Q: The target is a DUF4145 domain-containing protein from Enterobacteriaceae.

Target sequence: IVGEHFKATFSAQANEVAIASEEELPQELSTVQVSLEKQILDLPPRLAILDAWKLVEDAIIFSLDKNNLMTTITMKEEIIRRTPQKGLLLLRNKGYLNTKQARLMNELRIMRNKVIHANLGIEPTQEDAENYVRSALAFINLLKNE

Starting minibinder: PPPSASQRAAARRLYDLFDEFFDRLFDRRDRGSEARRAARRASGSASPADLFSSDEDDEADERFEREFQALEREFERRYDAIFQ

Here is the predicted structure of the unmutated complex.
């Protein structure tokens, strides 16, 4: 029951996040980003999602560092990589993300966590990965351009 | 003066303990958010964008923020006590 429930809701989640991200963020990708998107999507869908999330983590760290928000004992890079939710919360509280943007990025994190728990039986489709990666790149652009 | 080996070990244990507390707090938030979204999806009235914005989510986020801040304050209190 759990495995089939997660599989059915995972694709819906990916689609819903992608649509919501398109409504919340500019969707234009540079030539470099289009190439990166193709490169990532050449990977098997599961690995494409994991790789895209790593780039989102890098963007979170970049934004926190650029805005001098990694100066306390609870906001060091290692801690943010273990618990990216802390970084997202701080970016929202400081106004670098609005509430919906932070929720959508948190959904990307939740989806990645579902993928790494192999006992949940989730095998993302190519479409799932395309939706995920497109959403991820939009948020990376947002964080890199602030 | 630099922290002693005993102080560094206590700090590491404190980080490990509170990582677990934060993980449980975030897991509870995530599960609640997913359940509320599933209910909104089942009602059939919300667009995909509206699935991620509701008064219930705002109320849940306020409760979460209070709990998060309380954990942060307790961590900082215990951390400071290690070095006194």
């Amino acid at each position: 029951i759990v495995g089939e429930h997660f599989k059915a809701t995972f694709s819906a989640q990916a689609n819903e996040v992608a649509i919501a991200s398109e409504e919340e963020l500019p969707q234009e990708l540079s030539t470099v980003q289009v190439s990166l998107e193709k490169q990532i999507l050449d990977l098997p869908p599961r690995l494409a999602i994991l790789d895209a999330w790593k780039l989102v983590e890098d963007a979170i760290i970049f934004s926190l560092d650029k805005n001098n928000l990694m100066t306390t004992i609870t906001m060091k890079e290692e801690i943010i990589r273990r618990t990216p939710q802390k970084g997202l919360l701080l970016l929202r509280n400081k106004g670098y993300l609005n509430t919906k943007q932070a929720r959508l990025m948190n959904e990307l994190r939740i989806m990645r966590n579902k993928v790494i728990h192999a006992n949940l039986g989730i095998e993302p489709t190519q479409e799932d990965a395309e939706n995920y990666v497109r959403s991820a790149l939009a948020f990376i652009n947002l964080l890199k351009n602030e | 003066p630099p922290p002693s080996a005993s102080q560094r070990a206590a700090a590491r244990r404190l980080y490990d303990l509170f990582d677990e507390f934060f993980d449980r707090l975030f897991d509870r938030r995530d599960r609640g958010s997913e359940a509320r979204r599933a209910a909104r999806r089942a009602s059939g009235s919300a667009s995909p964008a509206d699935l991620f914005s509701s008064d219930e989510d705002d109320e849940a986020d306020e409760r979460f923020e209070r709990e998060f801040q309380a954990l942060e304050r307790e961590f900082e209190r215990r951390y400071d006590a290690i070095f006194q």

A: All structures and binding effects discussed here are computed by a structure prediction model, not measured in a laboratory.

Q: What do p.Asp30Ile and p.Ala49Asn do to the binder?

A: Predicted affinity decreases sharply. Binder Asp30 originally forms a salt bridge with target Arg109 and hydrogen-bonds to Asn106, neither of which an isoleucine side chain can do. Ala49 rests against target Ala20. The variant has no reliable placement, so its new contacts are unknown.

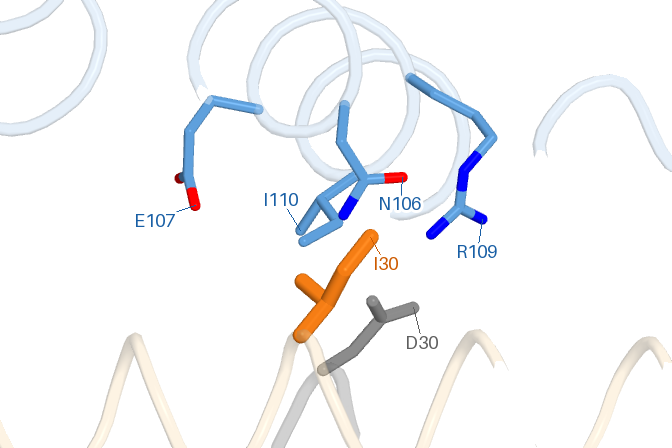
p.Asp30Ile overlaid on the earlier pose near target Asn106 and Arg109, with the old side chain gray, the new one orange and target residues blue. Only one of the repeated predictions is pictured each time, with dashes for its possible hydrogen bonds; the text goes by what most predictions agree on, which may be fewer bonds.

Q: What about p.Asp19Lys, p.Phe52Arg and p.Glu72Thr?

A: This is expected to be a much weaker binder, with an uncertain pose. Lysine reverses the charge that pairs with target Arg82, and arginine replaces a ring nestled against target Val17, Ala20 and Leu104. Either could be costly, whereas Glu72 only grazes the target.

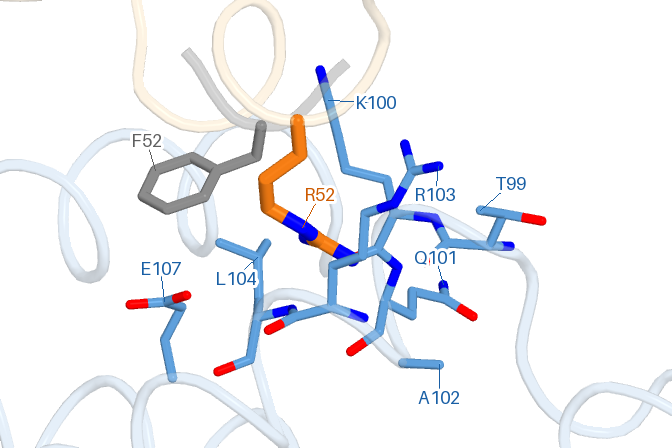
p.Phe52Arg overlaid on the earlier pose near target Arg103, Leu104 and Glu107.

Q: And p.Ala49Phe, p.Phe68Trp and p.Tyr79Trp?

A: They are predicted to diminish binding greatly. Phe49 meets target Glu23 instead of Ala20, Trp68 keeps target Leu89 but loses Lys86, and Trp79 stays on target Ile73. Binder Glu65 also loses its hydrogen bond to target Asn93. The added bulk may fit poorly.

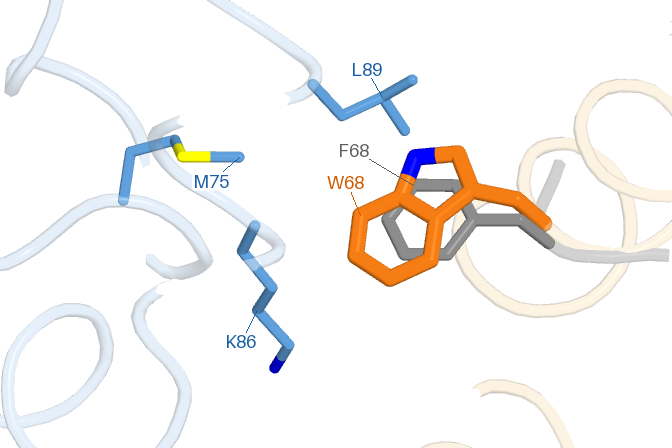
p.Phe68Trp beside target Met75, Lys86 and Leu89.

Q: How do p.Asp30Ser, p.Leu51Gln and p.Phe75Leu fare?

A: By the model, the variant is far less likely to bind, and its pose is unresolved. Serine lacks the charge for target Arg109. The other substitutions alter nonpolar side chains lying against target Glu16 (Leu51) and Ile73 and Thr74 (Phe75), so the cause is ambiguous.

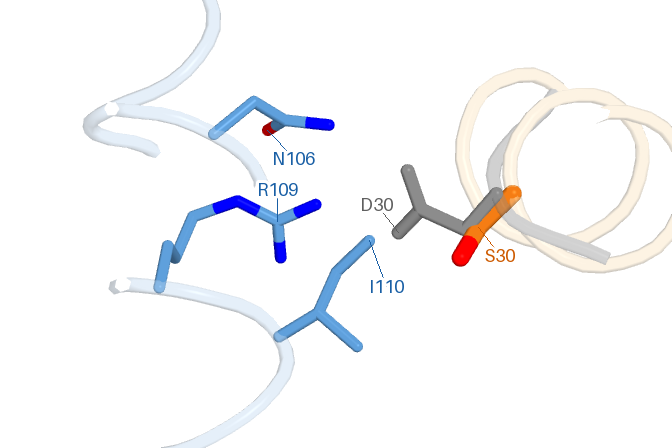
p.Asp30Ser overlaid on the earlier pose near target Asn106, Arg109 and Ile110.

Q: What follows from p.Ala49Ser, p.Ser54Asn and p.Tyr79Ala?

A: Predicted affinity is about unchanged, so the starting design remains the incumbent. Ser49 hydrogen-bonds to target Glu23 and Lys100, loop position 54 still just brushes target Arg103, and Ala79 still touches target Ile73. The ring at 79 may be dispensable, unless the serine offsets its loss.

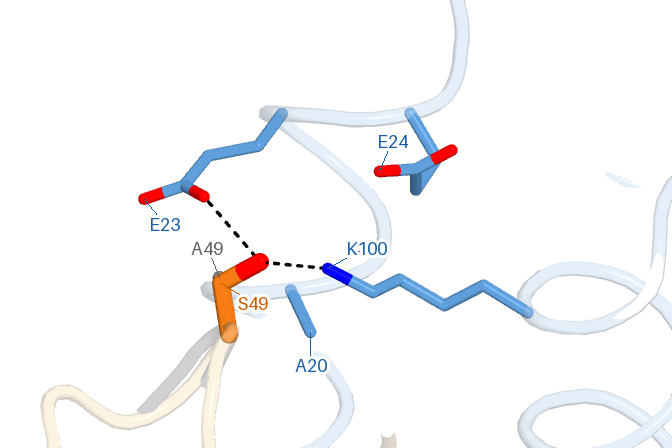
p.Ala49Ser beside target Ala20, Glu23 and Lys100.

Q: What happens with p.Arg37Leu and p.Phe52Tyr?

A: Predicted affinity decreases steeply. Leucine forfeits the salt bridge from binder Arg37 to target Glu107. Tyr52 keeps target Leu104 but loses Val17 and Ala20, perhaps because its hydroxyl needs extra room.

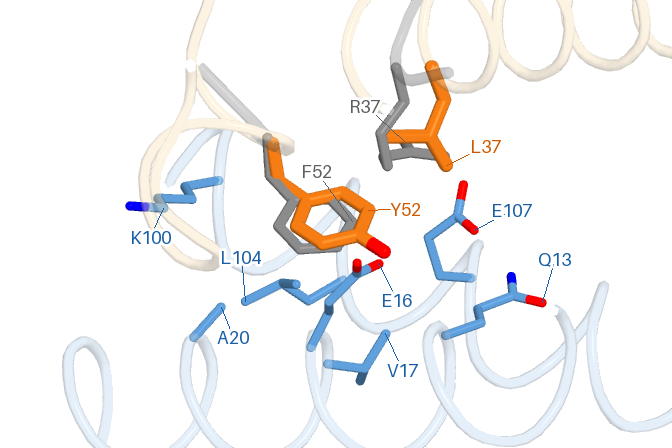
p.Phe52Tyr and p.Arg37Leu near target Val17, Ala20, Leu104 and Glu107.

Q: What about p.Asp58Pro, p.Asp61Tyr and p.Glu65Lys?

A: A much weaker binder is expected, and the model cannot place it reliably. Both aspartates originally pair with target Arg103, and Glu65 hydrogen-bonds to target Asn93. Removing these acids probably spoils the charge match, and proline may also distort the binder's third helix.

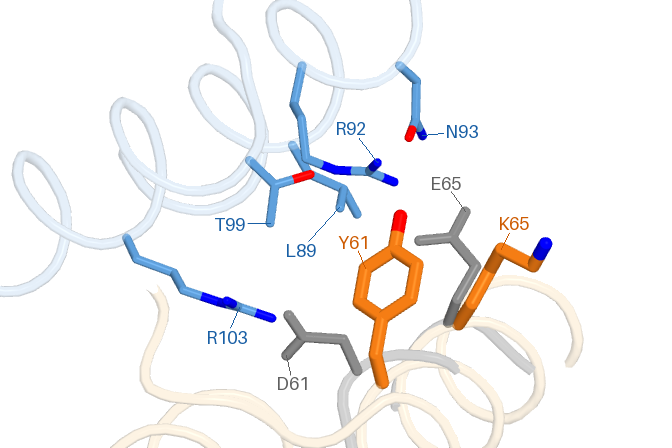
p.Asp61Tyr and p.Glu65Lys overlaid on the earlier pose near target Arg92, Asn93 and Arg103.

Q: And p.Glu65Asp with p.Phe68His?

A: The pair is predicted to boost binding, and this variant becomes the incumbent. The shorter Asp65 trades the hydrogen bond to target Asn93 for a salt bridge with Arg92. His68 stays against target Leu89 while letting go of Lys86. The new charge pair is a plausible cause, though neither substitution appears alone.

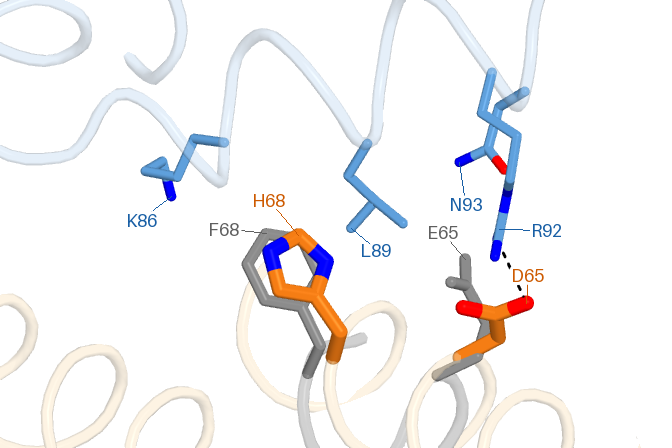
p.Glu65Asp and p.Phe68His beside target Lys86, Leu89, Arg92 and Asn93.

Q: How do p.Ala35Arg, p.Phe52Tyr and p.Glu72Asp compare with that incumbent?

A: Expected binding is much the same, and they are not kept. Position 35 makes no lasting contact either way, Tyr52 again loses target Val17 and Ala20, and Asp72 gains a salt bridge with target Lys86. Tyrosine is tolerable here, which suggests that losing Arg37 matters in the earlier pairing, although the backgrounds differ.

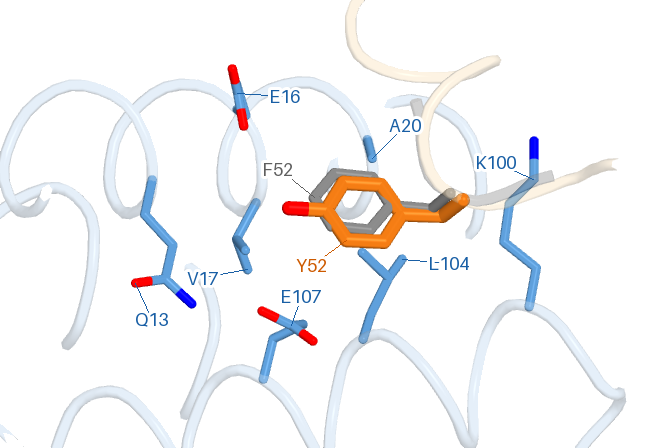
p.Phe52Tyr among target Glu16, Val17, Ala20, Leu104 and Glu107.

Q: What do p.Ser33Phe, p.Ala49Ser and p.Phe52His do?

A: Predicted affinity increases, and all three carry forward into a new incumbent. Phe33 lies against target Glu107, which serine hardly reaches, and Ser49 hydrogen-bonds to target Lys100. His52 keeps target Val17, Ala20 and Leu104 while adding hydrogen bonds to Glu107 and the Glu16 backbone. A polar ring seems to suit this partly greasy, partly acidic pocket, but the credit cannot be divided.

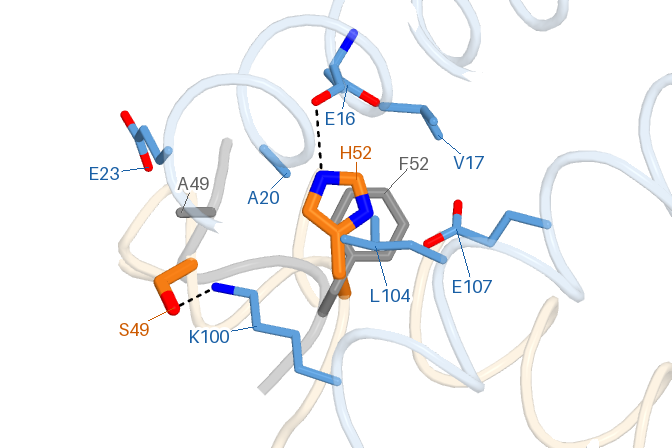
p.Phe52His and p.Ala49Ser near target Glu16, Lys100, Leu104 and Glu107.

Q: What about p.Asp19Thr and p.Asp57Leu?

A: The model finds binding far less likely and offers no dependable pose. Threonine cannot retain the salt bridge to target Arg82. Asp57 bonds to target Arg103 through its backbone, which leucine retains, so any harm there may be indirect.

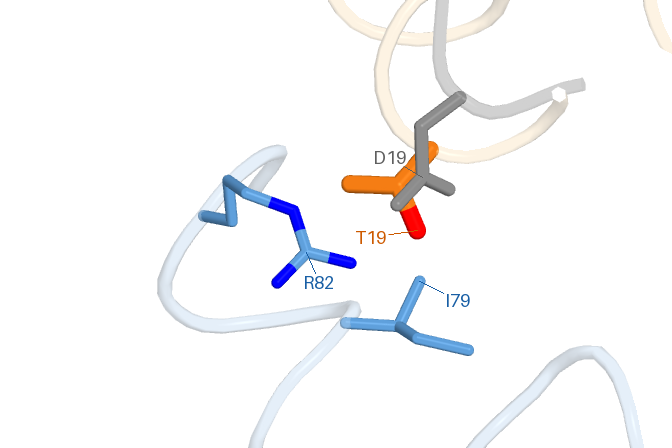
p.Asp19Thr overlaid on the earlier pose near target Ile79 and Arg82.

Q: And p.Glu72Asp with p.Glu76Asp?

A: Predicted affinity holds roughly steady, and the incumbent stays. Like the glutamate, Asp72 only skims target Lys86, without the salt bridge seen earlier. Position 76 has no persistent contact in either form.

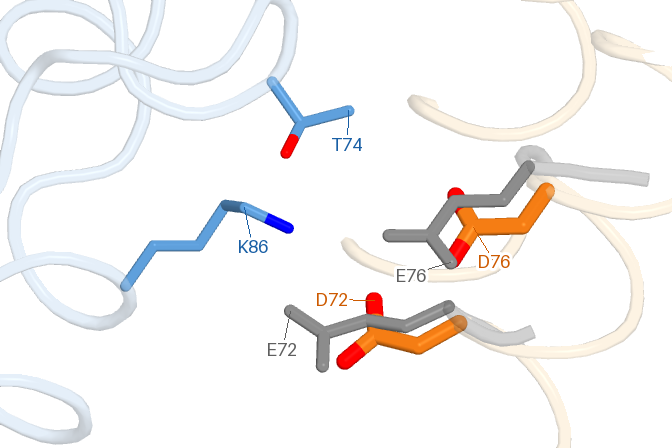
p.Glu72Asp and p.Glu76Asp with target Thr74 and Lys86.

Q: How do p.Asp19Thr and p.His52Tyr fare?

A: They are predicted to diminish binding markedly. Thr19 touches target Arg82 without pairing charges. Tyr52 gives up histidine's hydrogen bonds to target Glu16 and Glu107, along with contact to Val17 and Ala20. Both losses may contribute.

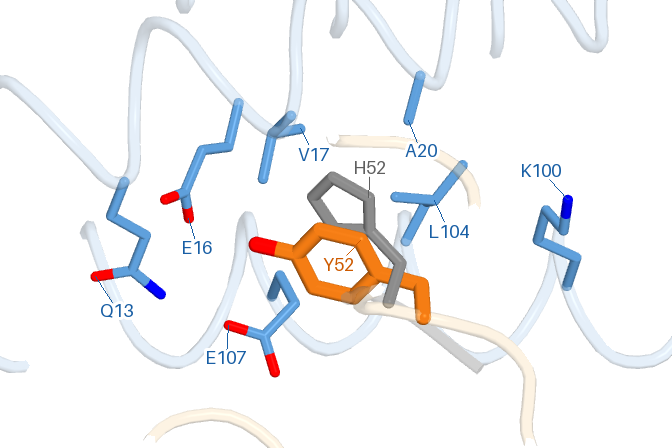
p.His52Tyr among target Glu16, Val17, Ala20, Leu104 and Glu107.

Q: What happens with p.Ala38Asp and p.Asp57Leu?

A: The variant is expected to be a far weaker binder, with no trustworthy pose. The earlier contacts explain little, since Ala38 does not steadily touch the target and Asp57 bonds through its backbone. Asp57's charge might help near target Arg103, or either substitution might unsettle the binder's fold.

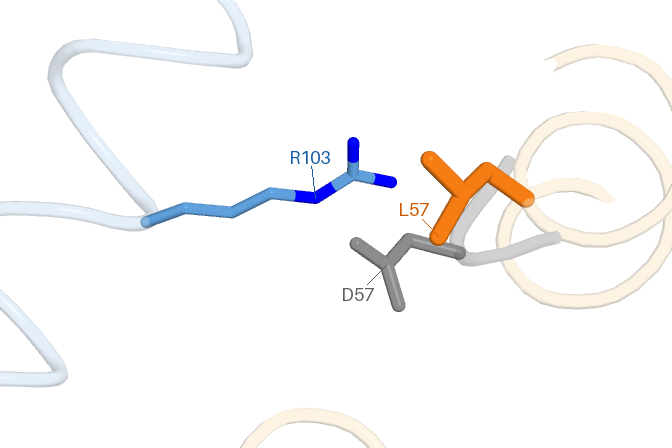
p.Asp57Leu overlaid on the earlier pose near target Arg103.

Q: What about p.Asp19Thr, p.Asp23Gln and p.Ala38Asp?

A: Predicted affinity decreases substantially. Thr19 again lacks the salt bridge to target Arg82, and Gln23 merely touches target Thr83 where aspartate makes a hydrogen bond. Asp38 has no lasting contact, while binder Tyr15 loses its bond to the target's Ile73 backbone.

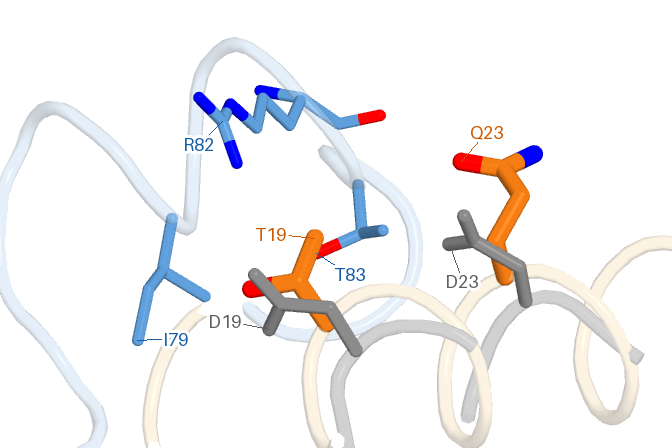
p.Asp23Gln and p.Asp19Thr beside target Ile79, Arg82 and Thr83.

Q: And p.Arg12Lys with p.Asp30Asn?

A: Binding becomes much less likely by the model, and the pose is uncertain. Binder Arg12 has no stable target contact, and lysine preserves its charge. Asparagine keeps aspartate's shape but not its charge, so losing the salt bridge to target Arg109 is the likelier cause.

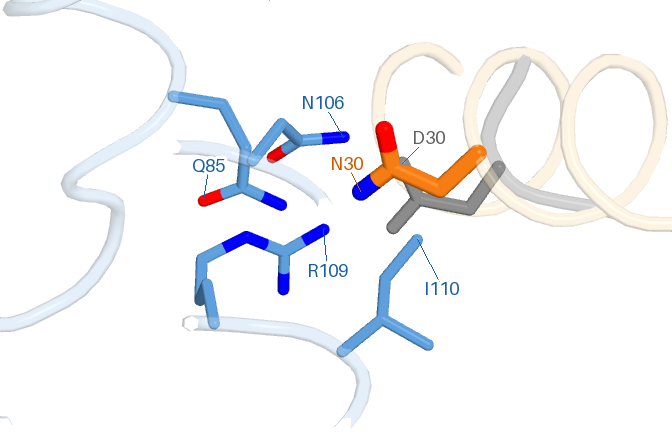
p.Asp30Asn overlaid on the earlier pose near target Asn106, Arg109 and Ile110.

Q: Which design is best overall?

A: The incumbent carrying p.Ser33Phe, p.Ala49Ser, p.Phe52His, p.Glu65Asp and p.Phe68His is expected to be a much stronger binder than the start, with a confidently modelled interface.

Its sequence: PPPSASQRAAARRLYDLFDEFFDRLFDRRDRGFEARRAARRASGSASPSDLHSSDEDDEADERFDREHQALEREFERRYDAIFQ

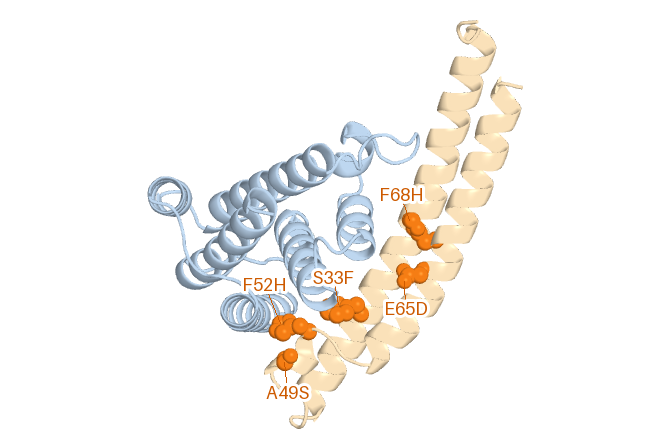
The whole final complex, with the target pale blue, the binder pale orange and side chains that differ from the start as orange spheres.

Q: What does this target want from a binder?

A: The predictions favor acids facing its arginines: binder Asp19 for Arg82, Asp30 for Arg109, Asp58 and Asp61 for Arg103, and Asp65 for Arg92. They also favor a positive Arg37 facing target Glu16 and Glu107, a compact hydrogen-bonding ring such as His52 in the pocket by Leu104, and a small residue such as Ser49 by Lys100.

In the best model, binder rings cover the remaining surface: Tyr15, Phe75 and Tyr79 at target Ile73, Phe26 at Thr83 and Lys86, Phe33 at Glu107, and Phe64 and His68 at Leu89. Positions 72 and 76 appear tolerant of a shorter acid.

The predictions argue against removing the charge at 19 or 30, placing leucine at 57, or enlarging 49, 68 and 79 together. Because substitutions always come in groups, each single-position preference remains an inference.